Scientist: What sort of surface does this minibinder cover on GrpE from Aliivibrio fischeri?

The target sequence is: MSNEENKVNEEAVVEEQVEAVGTEADVEWNESAEDSQEAKIAELEAALLASQAQIKEQQDTVLRAKAEEQNVRRRAEEDVDKARKYALKKFAGELLPVLDNLERALENGDKENEAAKALLEGVELTLQTFVSTVEKFGLTVINPMGEAFNPELHQAIGMQASPDHESNTVMIVMQKGYTLNDQVLRPAMVMVAQ

The 94-residue starting binder is: GNSDFLKIIRLLLKLARLLIEAVKYNPDLIKALIEMWKIFKFFREVVKQIIKETGSKEAKEVLKDIKEVMKLLKKALRKYGDPDDPDIQEIQSQ

In silico complex, binder last:
């Protein structure tokens, strides 16, 4: 029952307004006087439709804003993930010279200076902890001393007969190699026994 | 995740502080300090993005430590490094 309230008031008002004087000029301006209740009803109906349209438009605006917020958040998460992956790749590439230089410096360090010895030992222990930690992160060293030559991970720079090593084994590691998440960043550079 | 990544950075920061102390006894460490400065320059921007995304207090602490260590690296490279090294010149200009 949509609401019978409108019928009662409309009928009463319309009947009383029909009796106005001045019929022909009355038609034009009496239209406004006699149709006052119908005009009010039409005005209220138009206002209701406009209000309903505003509500629907506001609901659509909220939905669009929510969708945009979700798109912005998704993009931000993708940007963070992309930045993290790029950092890992750049980190691994920049780390290799650090490791090479540290290994060389630790070999050449002055072990007879007490202060230098303590610092170099601290560096060595911290480096061991760092390497073991980055291995769990996916950066793995290739240091195949005494292992069978593997052309997927090793690059032979020469072959040499050796009574101390079986044929086709790595006898000298000239430069350590590295993998990141099973991708070879740099092969180990090795001497292989004949 | 972000916590594992920040842990790696913290270990590298600890290593850098040790190397800064050791460089006066072993000048061969200068090359390692240069490469560490480059890595921390890059990680500074990555950690800034993590802070922007998450507001992480841990990431804010790491950023503060990165900035401090970069300042120490710059100072050590100025004191013990070759002033004619192009990488050191670039670092000092920043």
């Amino acid at each position: 029952m949509s609401n019978e309230e409108n019928k009662v008031n409309e009928e009463a008002v319309v009947e009383e307004q029909v009796e106005a004087v001045g019929t022909e000029a009355d038609v034009e301006w009496n239209e406004s006087a006699e149709d006052s209740q119908e005009a009010k009803i039409a005005e209220l109906e138009a206002a209701l439709l406009a209000s309903q349209a505003q509500i629907k438009e506001q609901q659509d605006t909220v939905l669009r804003a929510k969708a945009e917020e979700q798109n912005v958040r998704r993009r931000a998460e993708e940007d963070v993930d992309k930045a993290r992956k790029y950092a890992l790749k750049k980190f691994a590439g920049e780390l290799l010279p650090v490791l090479d230089n540290l290994e060389r410096a630790l070999e050449n360090g002055d072990k007879e200076n007490e202060a230098a010895k303590a610092l170099l030992e601290g560096v060595e222990l911290t480096l061991q902890t760092f390497v073991s930690t980055v291995e769990k992160f996916g950066l793995t060293v290739i240091n195949p001393m005494g292992e069978a030559f593997n052309p997927e991970l090793h690059q032979a720079i020469g072959m040499q007969a050796s009574p101390d090593h079986e044929s086709n084994t790595v006898m000298i590691v000239m430069q350590k190699g590295y993998t990141l998440n099973d991708q070879v960043l740099r092969p180990a550079m090795v001497m292989v026994a004949q | 995740g972000n916590s594992d990544f920040l842990k790696i950075i913290r270990l590298l920061l600890k290593l850098a502080r040790l190397l800064i102390e050791a460089v006066k006894y072993n000048p061969d460490l200068i090359k390692a300090l240069i490469e560490m400065w480059k890595i921390f320059k890059f990680f500074r921007e990555v950690v800034k993005q993590i802070i922007k995304e998450t507001g992480s207090k841990e990431a804010k602490e790491v950023l503060k430590d990165i900035k401090e260590v970069m300042k120490l690296l710059k100072k050590a490279l100025r004191k013990y490094g070759d002033p004619d090294d192009p990488d050191i010149q670039e670092i000092q200009s920043q």

Colleague: A mostly helical one, running from about A87 to F137 of the target. All the structures and binding outcomes here come from computational prediction, and none is measured. Each trial is compared with the best design so far, the reference.

Scientist: Take N2Q with L12Y, both in the binder's first helix. Do they push affinity up or down?

Colleague: The starting binder has no reliable position on the target, so its contacts are unknown. Predicted affinity goes down. The variant is also unplaced, and I can't separate the longer amide from the bulkier ring.

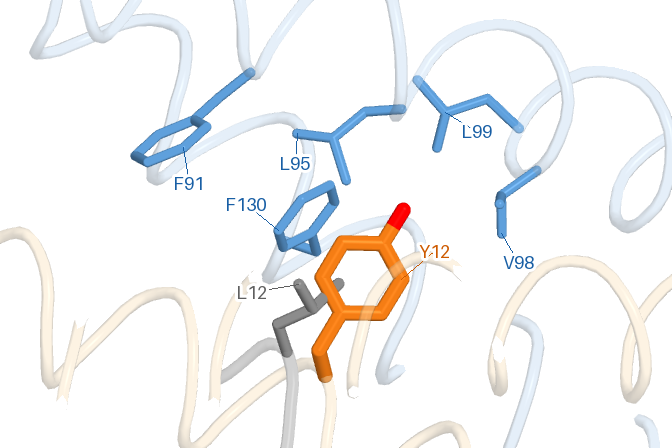
L12Y, with the old side chain in gray, the new one in orange, and target residues including L95 and F130 in blue. Each close-up shows one of several predicted models, with close polar atoms joined by dashes; the discussion ignores those that don't recur across predictions.

Scientist: Might Y25M in the first helix, with K31Y in the second, be expected to bind more poorly?

Colleague: No, predicted binding is similar. Removing one aromatic ring and adding another leaves the binder's position unresolved.

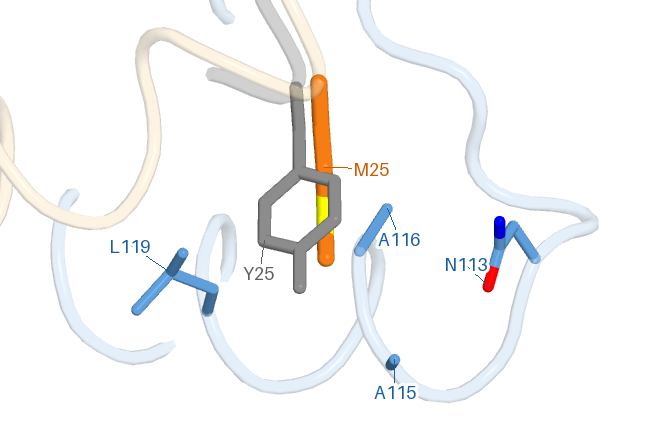
Y25M, shown with target residues N113, A116 and L119.

Scientist: Explain what K31Q and A32M, neighbors in the second helix, do to binding.

Colleague: They leave computed binding about unchanged. A charge goes and a longer hydrophobic side chain arrives, but no definite interface forms.

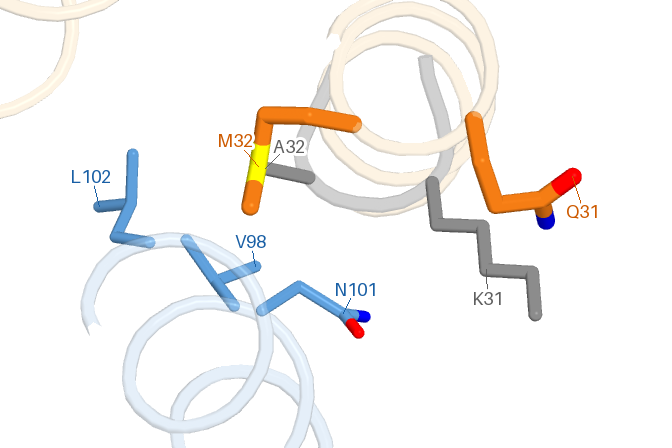
A32M and K31Q, with target residues V98, N101 and L102.

Scientist: How does G1S, at the binder's tip, with I39L in the second helix, fare against the reference?

Colleague: About equally, by prediction. Both replacements are chemically mild, and the docking remains uncertain.

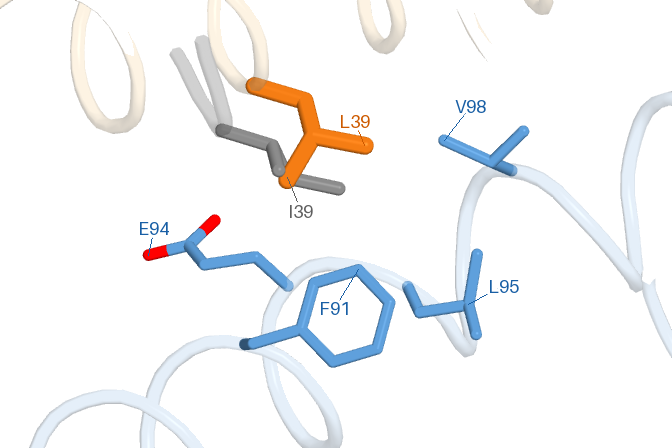
I39L, with target residues F91, E94, L95 and V98.

Scientist: What's your opinion of I8S with K14Y, in the first helix: affinity up or down?

Colleague: Down, as modelled. Trading hydrophobic isoleucine for small, polar serine could remove useful packing, but there are no dependable contacts to check, and K14Y may contribute.

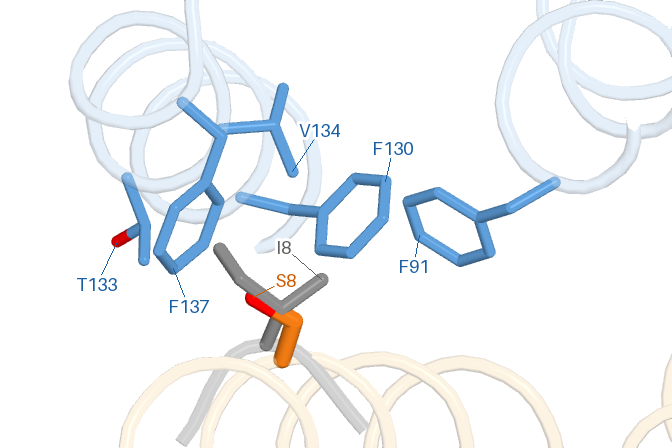
I8S, with target residues F91, F130, V134 and F137.

Scientist: Would you expect L11H, in the same helix, to weaken binding?

Colleague: No, binding is predicted to be similar. Histidine is more polar than leucine, but with neither version clearly docked, that says little about what the position prefers.

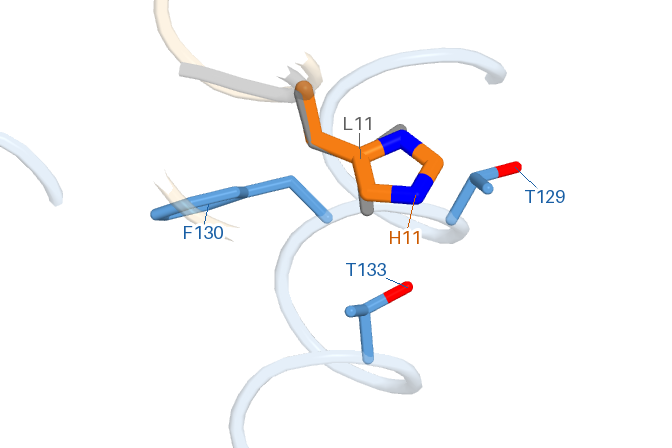
L11H, with target residues T129, F130 and T133.

Scientist: Explain the effect of F42D, in the second helix.

Colleague: Modelled binding is essentially unchanged. Swapping a large ring for a short acid is drastic, though there may be no settled interface for it to disrupt.

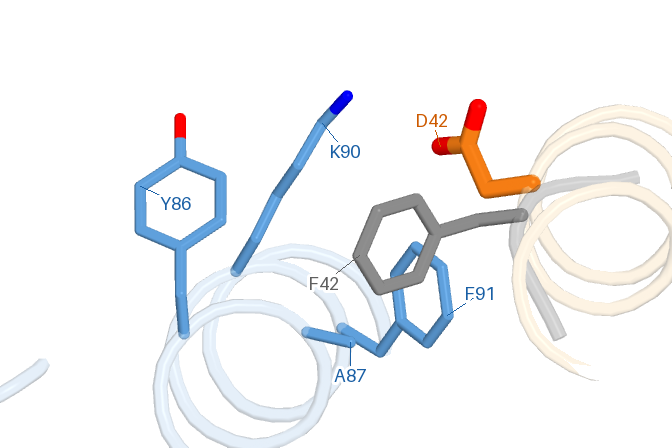
F42D, with target residues A87, K90 and F91.

Scientist: Briefly, how does Y25L with F42W, one in each of those helices, compare with the reference?

Colleague: It is predicted to fare about equally. One ring becomes aliphatic and the other grows, without giving the binder a clear seat.

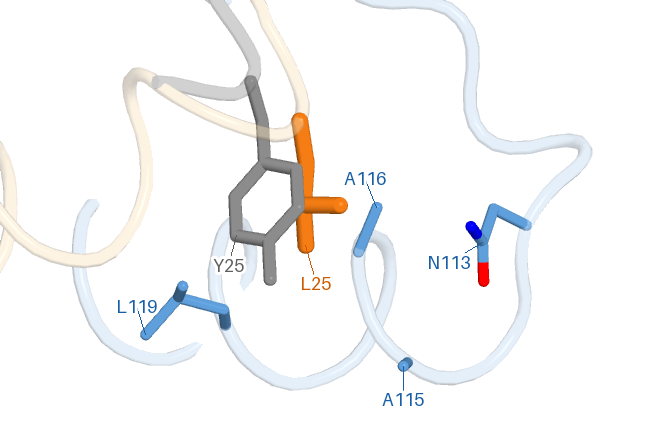
Y25L, with target residues N113, A116 and L119.

Scientist: Which way do L18N and E21F, roughly a turn apart on the first helix, move affinity?

Colleague: Neither way, the prediction suggests. One site turns polar and the other hydrophobic, and I have no trustworthy contacts to tell whether their effects cancel.

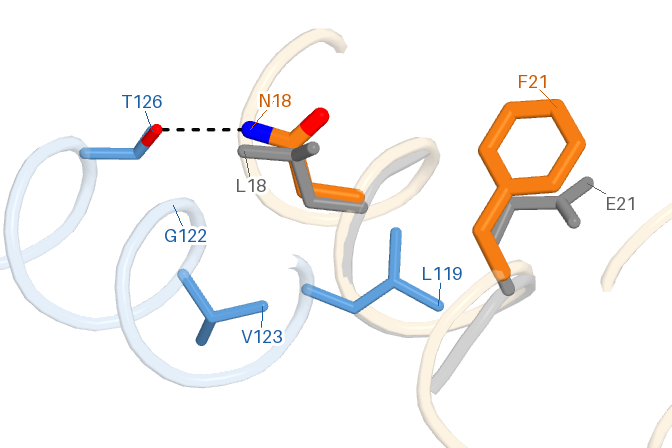
L18N and E21F, with target residues L119, V123 and T126.

Scientist: Might M36F with I39R, in the second helix, bind more poorly?

Colleague: No, similar binding is expected. The pair adds a rigid ring and a positive charge, and the placement stays in doubt.

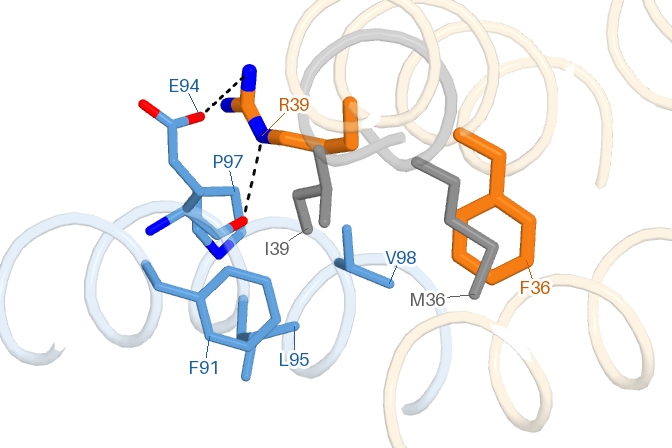
I39R and M36F, with target residues F91, E94 and V98.

Scientist: Tell me what K14H does to binding.

Colleague: It leaves predicted binding much the same. The first helix exchanges a long, charged side chain for a mostly neutral ring, with no firm contacts before or after.

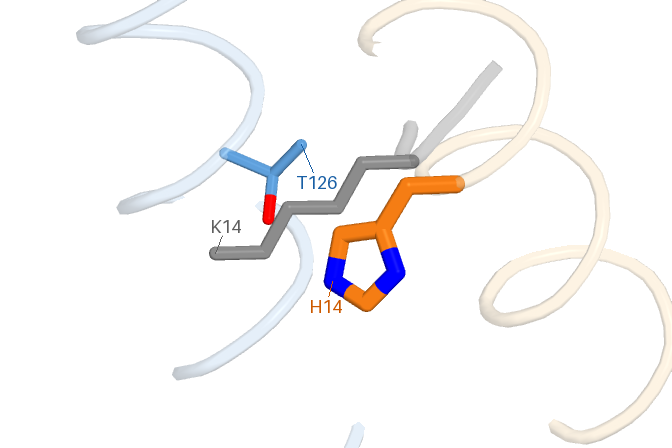
K14H, with target residue T126.

Scientist: How does I8Y alone, also in the first helix, fare against the reference?

Colleague: Worse, in the prediction. No secure contacts explain it. Since the serine variant also loses ground, the position may prefer a medium-sized hydrophobic residue, though only tyrosine is tried in isolation.

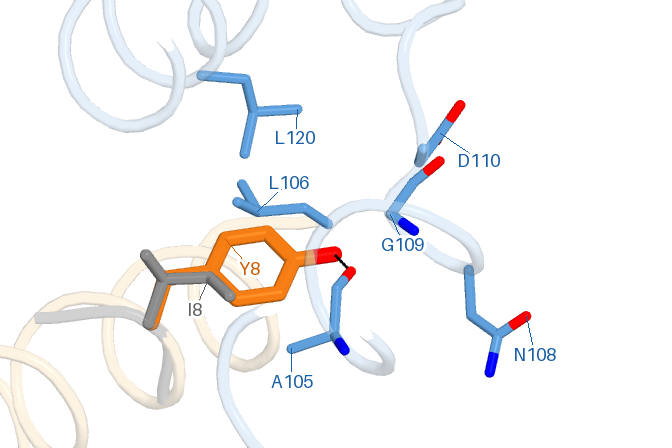
I8Y, with the old binder laid onto the new pose and target residues including A105, L106 and L120.

Scientist: Does F43L, in the second helix, push affinity up or down?

Colleague: The phenylalanine's contacts are unknown. Predicted affinity goes up by a large margin, and this becomes the reference. The binder now has a well-defined position, with its L43 against target F91. I infer that leucine fits beside that ring where the larger phenylalanine cannot, letting the helices settle onto the target.

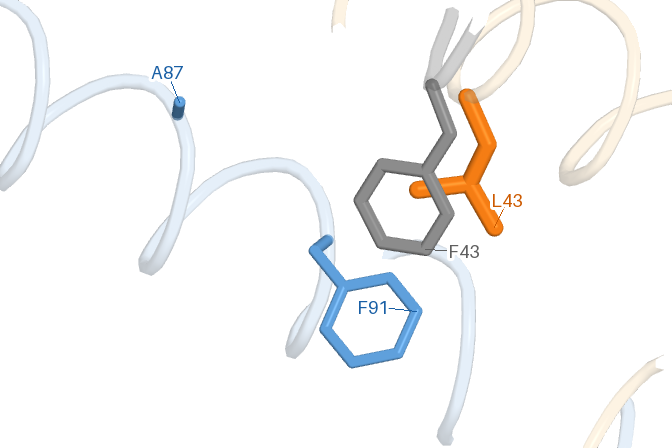
F43L, with target residues A87 and F91.

Scientist: Binder E21, in the first helix, rests against target L119. Might E21A bind more poorly?

Colleague: No, it is expected to bind better, and it joins F43L in the reference. Alanine keeps the contact with L119. The likely benefit is removing a charge from beside a hydrophobic side chain, and alanine also favors a helix. The earlier E21F removes that charge too, but alongside L18N in an undocked binder, where a benefit could be hidden.

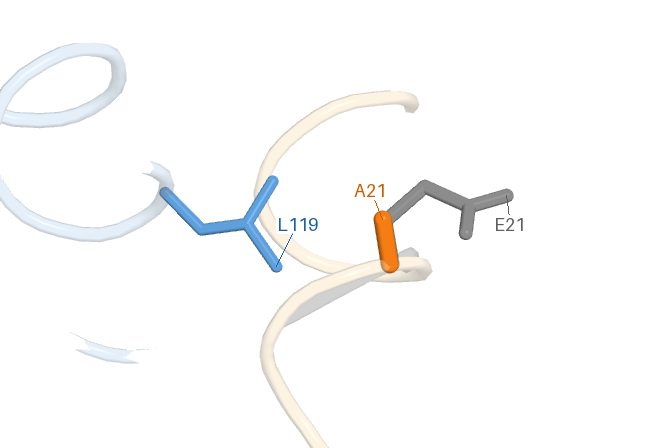
E21A, with target residue L119.

Scientist: Binder S56 sits in a loop, with no lasting target contact. Explain what S56D does.

Colleague: It leaves computed binding about unchanged, so the reference keeps serine. Aspartate doesn't engage the target either, which probably explains the result. Elsewhere, binder N2 gains a hydrogen bond to target R84, without evident benefit.

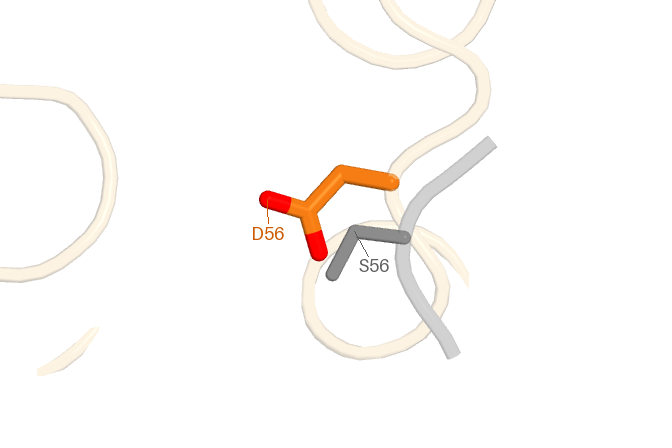
S56D, with no target residue near enough to be drawn.

Scientist: Binder L11 touches target T129, F130 and T133, while binder F42 lies against target K90 and F91. How does L11I with F42E fare?

Colleague: Far worse, by prediction, so neither is kept. I11 retains F130 and T133 but loses T129. E42 still touches K90 and forms a salt bridge with it, yet loses F91 and sits near the like charge of target E94. Binder F5 also moves from target F91 to R84, and binder K31 loses target N101. New contacts from binder N2 to target R84 and binder V46 to target A87 apparently don't compensate.

Uncovering F91 and bringing two acids together plausibly cost more than the salt bridge returns. F42D may escape that penalty because its binder has no settled interface to lose. Still, the altered branching at position 11 could share the blame.

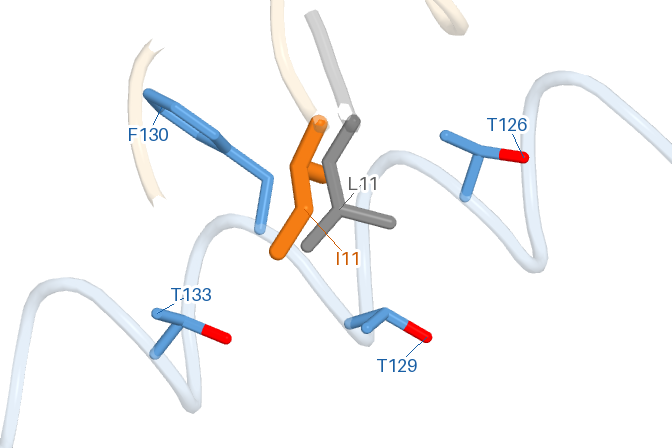
L11I, with target residues T129, F130 and T133.

Scientist: Binder L19, in the first helix, contacts target L102 and V123, and binder D28, in the second, contacts target A105. Do L19A and D28A together send affinity up or down?

Colleague: Up, as modelled, and both enter the reference. A19 only grazes L102 and V123, while A28 stays against A105. Binder L12 now reaches target L95, binder N26 reaches target L120, and binder A32 reaches target N101, although binder I39 loses target V98. Less bulk may let the helices seat more snugly, and alanine may suit the nonpolar A105 better than an acid does. Neither replacement can take the credit alone.

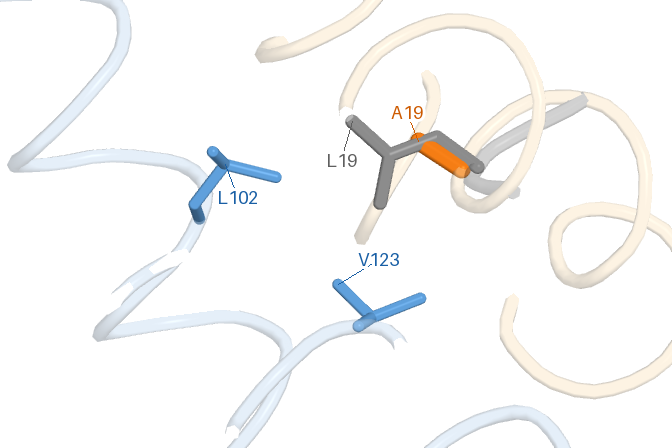
L19A, with target residues L102 and V123.

Scientist: In the first helix, binder D4 touches target F137, and binder L12 touches target L95 and F130. Might D4W with L12F bind more poorly?

Colleague: Yes, poorer binding is expected, and the reference stands. Both rings keep the old contacts, with W4 adding target L88 and F12 adding target V98. Binder I39 and V46 also pick up target V98 and A87, respectively. However, binder L15 and L18 both lose target V123, and binder E35 approaches target E94, another acid. The extra bulk may tilt the binder away from V123. That would fit the earlier result with L12Y, though neither trial isolates position 12.

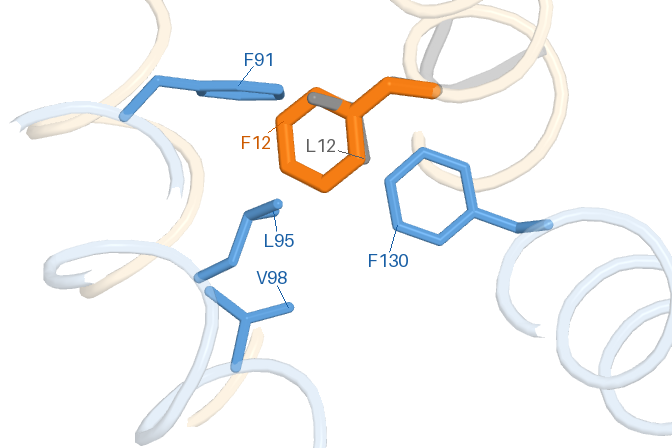
L12F, with target residues L95, V98 and F130.

Scientist: Which design ranks best overall?

Colleague: The one carrying L19A, E21A, D28A and F43L. It is predicted to bind far better than the start, with a confidently modelled interface.

Its sequence is: GNSDFLKIIRLLLKLARLAIAAVKYNPALIKALIEMWKIFKFLREVVKQIIKETGSKEAKEVLKDIKEVMKLLKKALRKYGDPDDPDIQEIQSQ

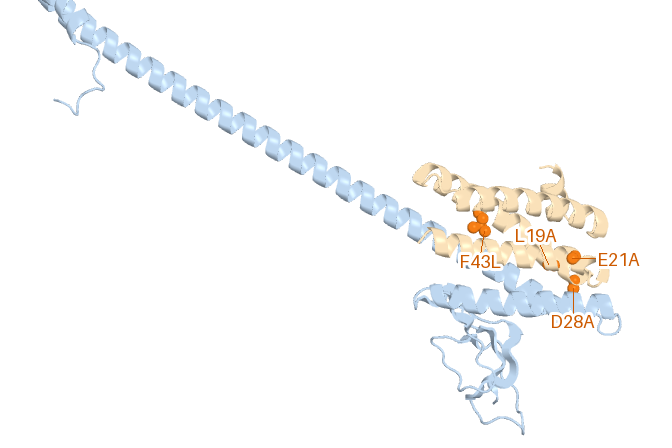
The whole final complex, with the target in pale blue, the binder in pale orange, and side chains that differ from the start as orange spheres.

Scientist: So what does this target want from a binder?

Colleague: The predictions favor two helices presenting a largely hydrophobic face of carefully limited bulk. On the first, binder I8 sits among target F91, F130, V134 and F137. Binder L11 and L12 share target F130, and binder L15 and L18 cover target V123 and T126. Medium-sized aliphatic side chains appear to suit this stripe.

On the second helix, binder I39, F42 and L43 gather around target F91, while binder M36 meets target V98 and L102. Between the helices, binder N26 hydrogen-bonds to the backbone of target A105. The clearest preferences, each seen in a single replacement, are leucine over phenylalanine at binder position 43 and alanine over glutamate at 21. Alanines at 19 and 28 are favored as a pair.

The predictions argue against tyrosine at binder position 8. Less certainly, because the replacements come in pairs, they disfavor serine there, large rings at 4 and 12, and isoleucine at 11 combined with an acid at 42, near target E94. A replacement that seems harmless in an undocked binder should not be assumed safe in a docked one.